The site on this EthD domain-containing protein from Aspergillus poses a mixed chemical problem: a helical surface rich in proline and leucine lies beside a charged, arginine-rich loop. A binder spanning both has to cover nonpolar side chains while accommodating charges that are costly to take out of water.

Target: MSEICITITGIRKPGLNEADFHSYITQHHAPLALPFLLKYGIKEYNLIDNFTTLLPDAEEMQMSKKLADYDYVVQFVMGDIADFKRLWGDEEFRKTVKPDHVNFADETRSGISIGYRTKFIESERDERGRLRN

Starting nanobody: QLQLVESGGGLVQAGGSMRLSCAASGSIIPVVMGWHRQAPGKQRELVAAIVFDVTVYDDSVKGRFTISRDNTKNTVYLQMNSLKVEDTAVYYCARGFLEGDELQTYWGQGTQVTVSS

Here is the predicted structure of the unmutated complex.
């Protein structure tokens, strides 16, 4: 059975540019969340930034009219949904990590999906292999 | 490049106390530091972690173990009180941080903690 993936789509806080958004998450928010994710056995924690630098490429590929209207995606991957339930209900997580979202996101416009993740292609950058030069 | 040096392990009687130390070769302030343990035949599991002013504990050690840090010495401590036989394991210091968009974890060599009845 494939692993469970919870996906959150979001809008950047008004007035926050792309670079500062990315820096805040990678240097503050993600580090703050990581101890809790590890405690509850979350297997992956991913950020996808929809940087505007790729918009010309989308236009070249004739995909511009199908672009989503959210700014970023966060994914959590786990083996058991109970792990995420314990994470989401943790008192300290709710007091420290959840309130931090106001610093980078417009929470009134977030979306959530819950599903199963199936991998069709394995990454060449596993813990034993490096990209060869 | 990065080095984590654990110390303080050994043999202790149940009900006793022990303090583990982990000296890091670089700053620990913006990174997640933690202790994991692995008992024979079991998977490595988180014991305690610290980032900024936030601490996180596995439920089995909450109230008995305390993680703390000395930023001037780039050292993280694990104070273990009221030790139980089931706390017997190799304890690993861990340093987690993001390099680019990927989480990296660096491990120490481990220190054995043995709790006798």
């Amino acid at each position: 059975m494939s692993e469970i993936c919870i996906t959150i789509t979001g809008i950047r806080k008004p007035g926050l540019n792309e670079a500062d958004f990315h820096s805040y998450i990678t240097q503050h928010h993600a580090p703050l969340a990581l101890p809790f994710l590890l405690k509850y056995g979350i297997k992956e924690y991913n950020l996808i930034d929809n940087f505007t630098t790729l918009l010309p490429d989308a236009e070249e590929m004739q995909m511009s009219k199908k672009l989503a209207d959210y700014d970023y995606v966060v994914q959590f991957v786990m083996g058991d949904i109970a792990d995420f339930k314990r994470l989401w209900g943790d008192e300290e997580f709710r007091k420290t990590v959840k309130p931090d979202h106001v610093n980078f996101a417009d929470e009134t416009r977030s979306g959530i999906s819950i599903g199963y993740r199936t991998k069709f292609i394995e990454s060449e950058r596993d813990e034993r292999g490096r990209l060869r030069n | 490049q990065l080095q984590l040096v654990e110390s303080g392990g050994g043999l202790v009687q149940a009900g006793g106390s022990m303090r583990l130390s982990c000296a890091a070769s670089g700053s620990i302030i913006p990174v997640v530091m933690g202790w994991h343990r692995q008992a024979p035949g079991k998977q490595r599991e988180l014991v305690a972690a610290i980032v900024f002013d936030v601490t996180v504990y596995d439920d089995s050690v909450k109230g008995r173990f305390t993680i703390s840090r000395d930023n001037t010495k780039n050292t993280v401590y694990l104070q273990m009180n009221s030790l139980k036989v089931e706390d017997t394991a190799v304890y690993y210091c861990a340093r987690g941080f993001l390099e680019g968009d990927e989480l990296q974890t660096y491990w120490g060599q481990g220190t054995q903690v043995t709790v006798s009845s």

Numbering is sequential along each chain and follows no antibody scheme. Structures and effects alike come from computational assessment of the interface, not from experiment.

At the start, the binder's V32 in CDR1, framework L46, A49, V51, F52, V54 and V56 in CDR2, and L103 in CDR3 cover the target's helical stretch from H28 to K39. Binder D59 and E102 form salt bridges with target K39 and R125, respectively. Each candidate edits the best nanobody so far, called the reference, and is compared with it.

With G96Y and Q104V in CDR3, predicted affinity rises sharply. Neither old residue has a steady contact, whereas Y96 packs against target L34 and L38, and V104 against target R128 and R130. Binder T105 also gains a backbone hydrogen bond to target R128. Added nonpolar contact probably helps, though the credit cannot be divided. Both edits enter the reference.

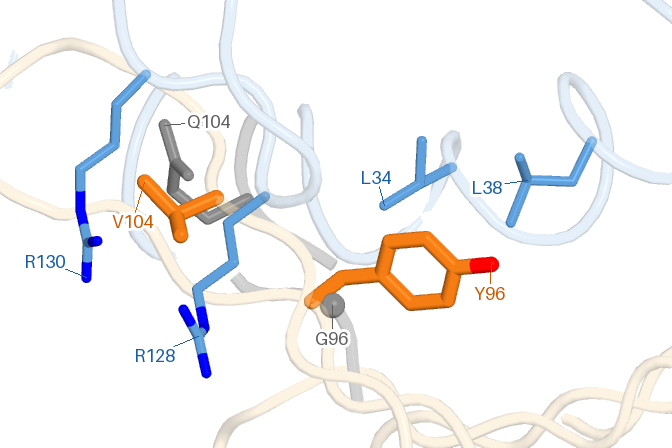
G96Y and Q104V with target L34, L38, R128 and R130; old side chains are gray, new ones orange and target residues blue. The close-ups each come from a single predicted structure, whose polar contacts are dashed; the description keeps to bonds found in a majority of the models.

The predicted effect of L103V and T105V in CDR3 is negative. The shorter V103 still reaches target L34, but position 105 loses its hydrogen bond to target R128. Since that bond joins two backbones, its loss suggests a shift in the loop.

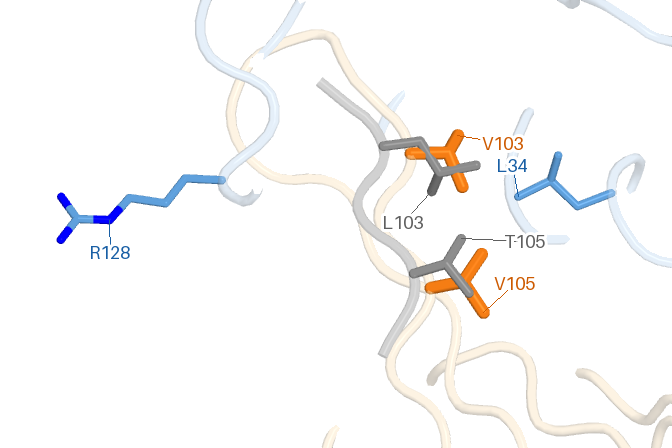
L103V and T105V with target L34 and R128.

F52Q and V56I in CDR2 leave predicted affinity about level, and the reference stands. F52 lies against target H28, P31 and L32; glutamine keeps the L32 contact and hydrogen-bonds to the H28 backbone. I56 retains valine's target partners, P35, F36 and K39. Binder V31 and L98 gain packing while V32 and V54 lose some, so the changes may cancel.

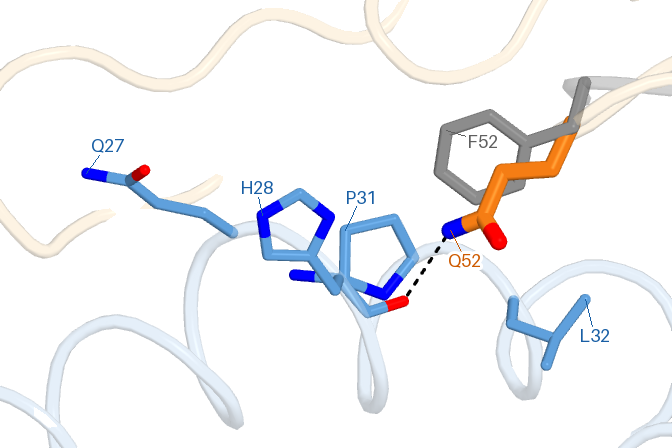
F52Q with target Q27, H28, P31 and L32.

The candidate carrying F52L and L103N is expected to be a weaker binder. L52 only grazes target H28, giving up the ring's broader coverage, and polar N103 merely brushes target L34 and R128. Lost nonpolar packing at either position could be responsible.

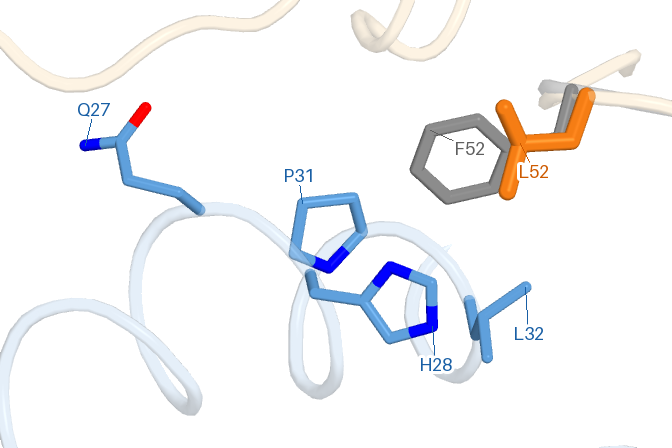
F52L with target Q27, H28, P31 and L32.

Predicted affinity falls steeply with V51E in CDR2 and Y106E in CDR3. In the reference, V51 rests on target P31 and P35, while Y106 lies along target R128 and hydrogen-bonds to R130. The candidate cannot be placed reliably, so its contacts are unknown. Burying a carboxylate against prolines is one plausible cost.

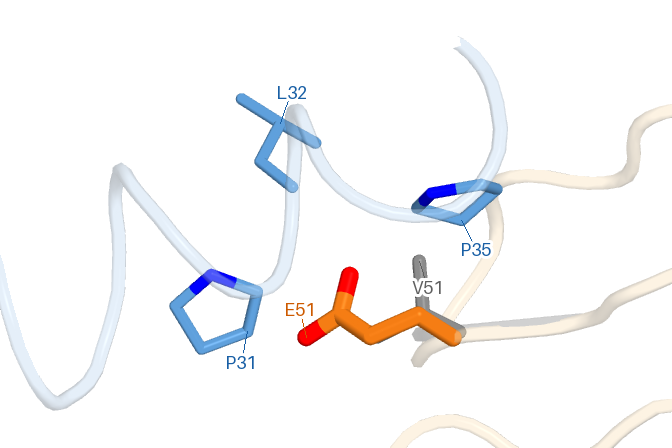
V51E with target P31, L32 and P35.

For V51A with Y96N, predicted affinity is lower. Alanine keeps target P35 but no longer reaches P31. Asparagine trades tyrosine's packing on target L34 and L38 for a glancing touch on L38. Both smaller side chains appear to leave the helix less well covered.

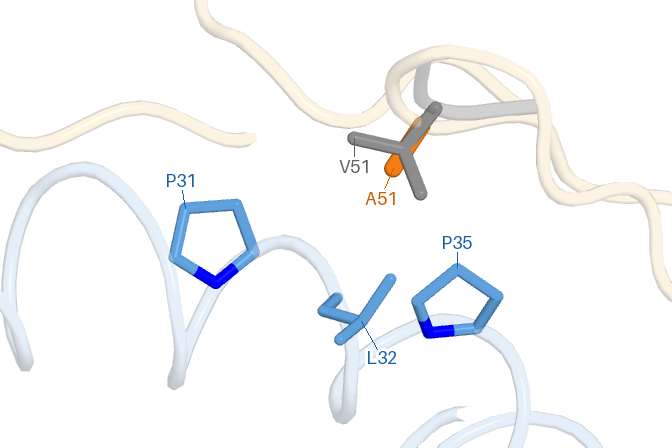
V51A with target P31, L32 and P35.

Together, V56Y and Y96F have a strongly negative predicted effect. No dependable binding arrangement emerges to compare with V56 on target P35, F36 and K39, or Y96 on the target leucines. A ring may crowd position 56, but the loss of the hydroxyl at 96 is not tested separately.

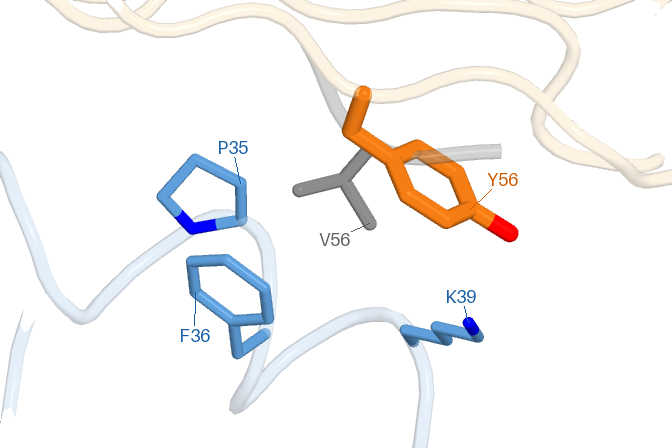
V56Y with target P35, F36 and K39.

V32Q in CDR1 and V54W in CDR2 give a candidate expected to be a much weaker binder. V32 normally meets target P31, L34 and P35, and V54 meets target L32 and F36. The new complex is too uncertain to read, although a polar amide and a bulky indole could each fit poorly on this nonpolar surface.

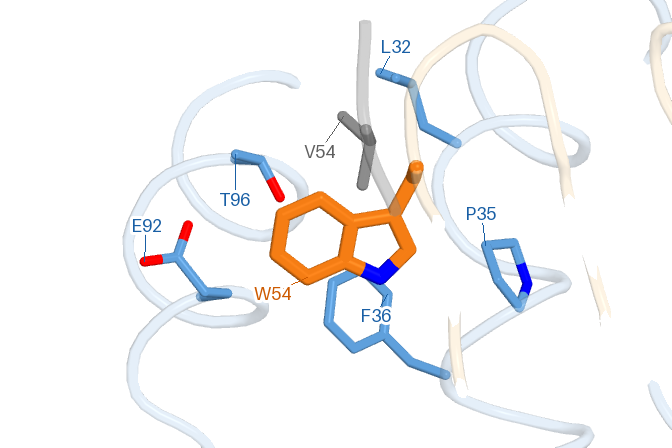
V54W with target L32, P35, F36, E92 and T96.

When F52S accompanies V104E, predicted affinity is far lower. Serine holds none of phenylalanine's helix contacts. E104 forms a salt bridge with target R130 but lacks valine's packing on R128, and binder T105 and Y106 also let go of that arginine. The new charge pair seems unable to offset these losses.

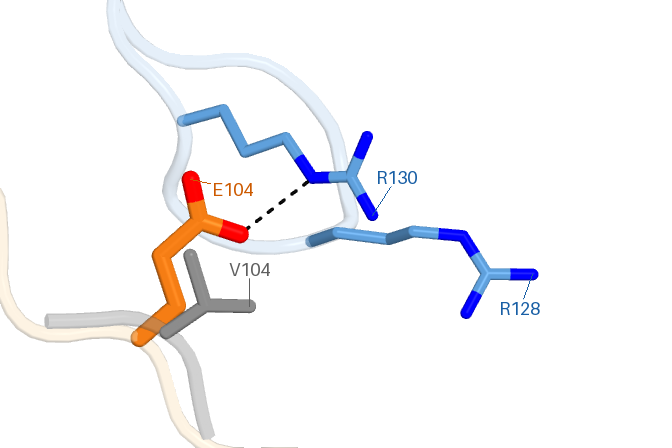
V104E with target R128 and R130.

With V51F and V104D, predicted affinity falls a long way. F51 sits on target P31 and L32 instead of P31 and P35, and neighboring binder F52 loses its packing, as though the rings compete for space. D104 pairs with target R130 but, like glutamate, gives up R128.

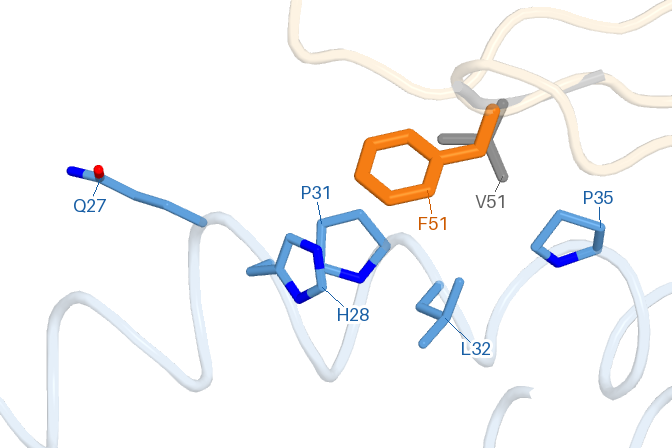
V51F with target Q27, H28, P31, L32 and P35.

P30G in CDR1 and G100D in CDR3 have a positive predicted effect. Neither original residue holds a steady contact; afterwards G30 just skims target P31, and D100 still has no partner. The contacts do not explain the gain, which might reflect altered loop flexibility. Both edits are carried into the reference.

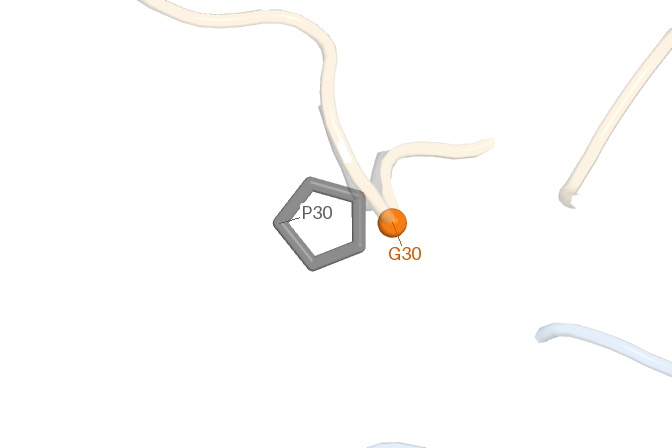
P30G, with no target residue near enough to be drawn.

Predicted affinity falls with L98Q and E99W in CDR3. Leucine's packing on target T26 gives way to a faint touch on A30, and tryptophan loses glutamate's marginal contact with target R130. The wider loop seems disturbed, since binder D101 and T105 lose their hydrogen bonds to target H22 and R128, and binder E102 leaves target L131.

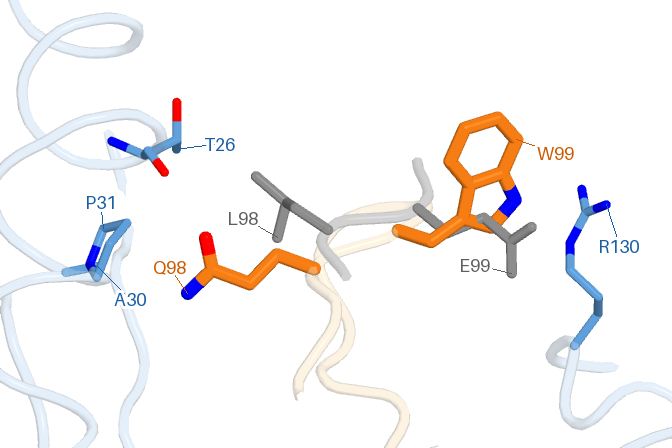
L98Q and E99W with target T26, A30, P31 and R130.

Combining F52Y with L103V is expected to make a weaker binder. V103 keeps target L34, but Y52 retains only target H28, losing P31 and L32. Binder V54 and D101 also part from target L32 and H22, respectively. The added hydroxyl may reposition the ring, though the shorter residue at 103 could contribute.

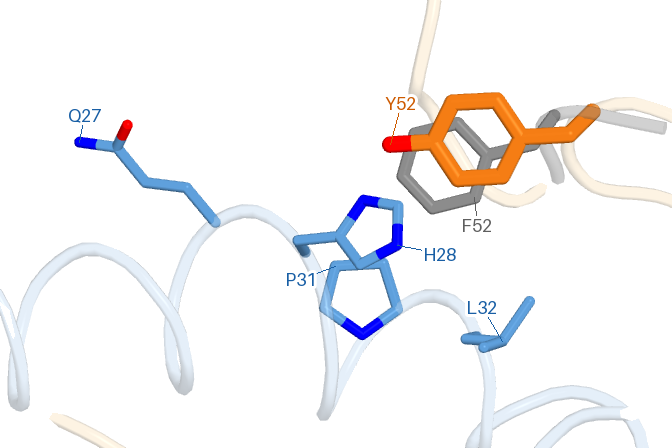
F52Y with target Q27, H28, P31 and L32.

For V56I and Y96W, the predicted effect is negative. I56 still meets target P35, F36 and K39, and W96 still meets target L34 and L38, so the contacts offer no explanation. V56I also appears in an earlier neutral candidate, which casts some suspicion on the larger ring.

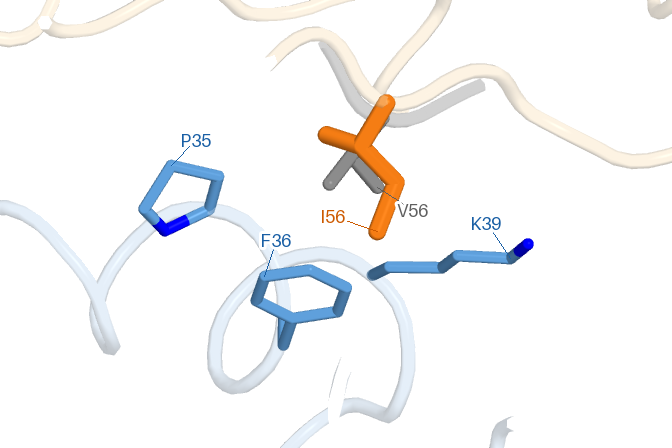
V56I with target P35, F36 and K39.

The candidate with L98D and T105Q has lower predicted affinity. Q105 preserves the backbone bond to target R128, but aspartate loses leucine's packing on target T26, and binder D101 no longer bonds to target H22. A charge at 98 may suit this loop poorly.

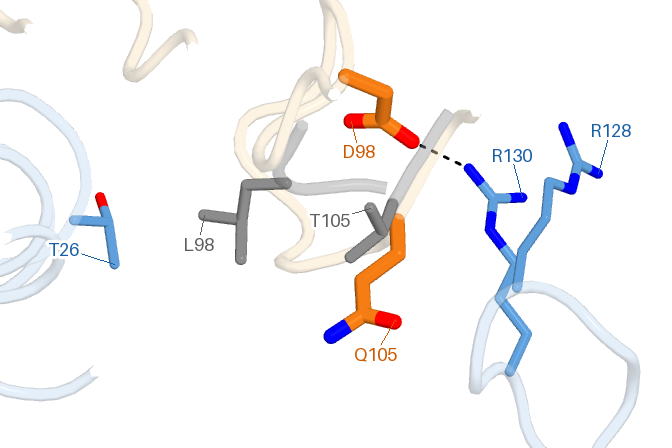
L98D and T105Q with target T26, R128 and R130.

Predicted affinity is essentially unchanged by V56M and L98Y, and neither is kept. Methionine covers the same target residues as valine, while Y98 leaves target T26 and grazes Y45. Binder E99 and D100 gain salt bridges to target R128 and R130, perhaps balancing contacts lost by binder L46, D101 and E102.

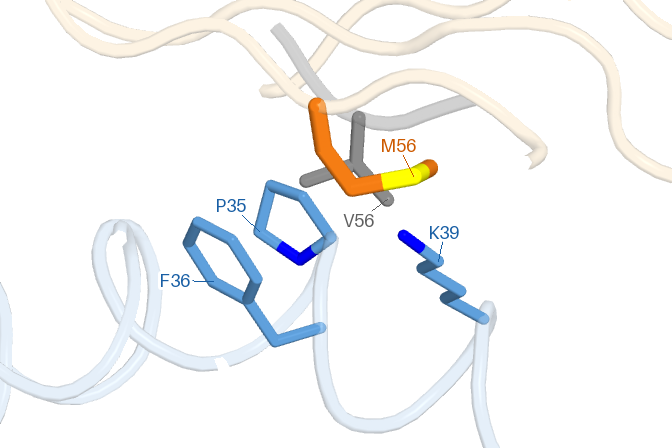
V56M with target P35, F36 and K39.

Y96N with V104L has a roughly neutral predicted effect, leaving the reference in place. N96 packs against target L34 but not L38, and L104 exchanges target R128 for G129 while keeping R130. Leucine may compensate for the smaller residue at 96; in this combination, at least, the ring is dispensable.

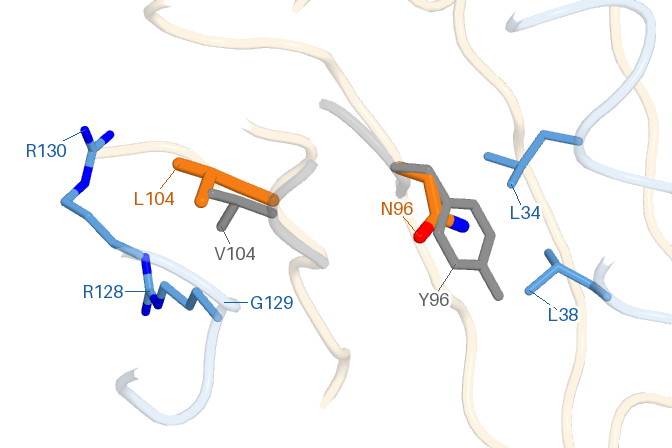
Y96N and V104L with target L34, L38, R128, G129 and R130.

With V32L in CDR1 and D101Q in CDR3, predicted affinity falls. The binder's new leucine keeps target L34 and P35 but loses P31, and glutamine drops aspartate's hydrogen bond to target H22. Binder Y96 also loses target L34, and T105 its bond to target R128, suggesting that CDR3 settles differently.

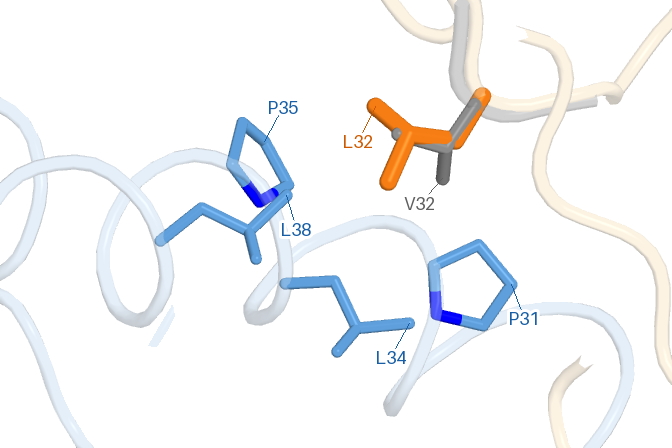
V32L with target P31, L34, P35 and L38.

The best design overall carries P30G, G96Y, G100D and Q104V. It is expected to be a much stronger binder than the start, and its interface is modelled with moderate confidence.

Final nanobody: QLQLVESGGGLVQAGGSMRLSCAASGSIIGVVMGWHRQAPGKQRELVAAIVFDVTVYDDSVKGRFTISRDNTKNTVYLQMNSLKVEDTAVYYCARYFLEDDELVTYWGQGTQVTVSS

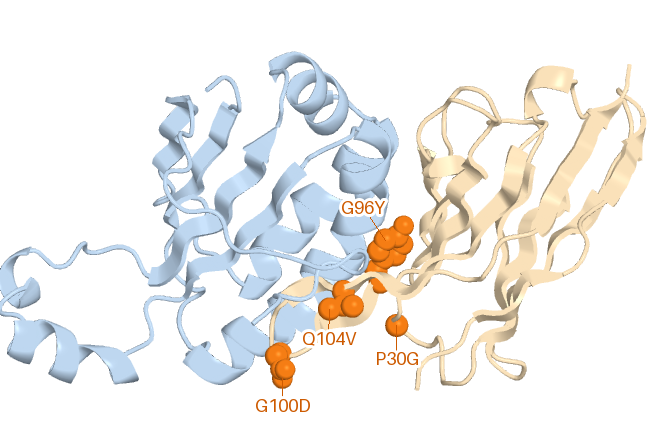
The whole final complex, with the target pale blue, the binder pale orange and side chains that differ from the start as orange spheres.

On the target's helical surface, the predictions favor closely fitted nonpolar side chains: valines at binder positions 32, 51 and 54, phenylalanine at 52, leucine at 103 and an aliphatic residue at 56. Tyrosine at 96 extends this cover over target L34 and L38. Glutamine at 52 and asparagine at 96 are tolerated in particular pairings.

Along the target's arginine-rich loop, they favor valine or leucine at binder 104, with the best design also holding a backbone bond from binder T105 to target R128 and a salt bridge from binder E102 to target R125. Binder G30 and D100 are favored as a pair despite little direct contact.

Because the edits come in pairs, individual warnings are tentative. The predictions argue against acids at binder 51, 98, 104 and 106, aromatic bulk at 51, 54 and 56, and replacements at 52 that give up target L32. A salt bridge to the target's arginines is not predicted to rescue a design that loses its packing at 52.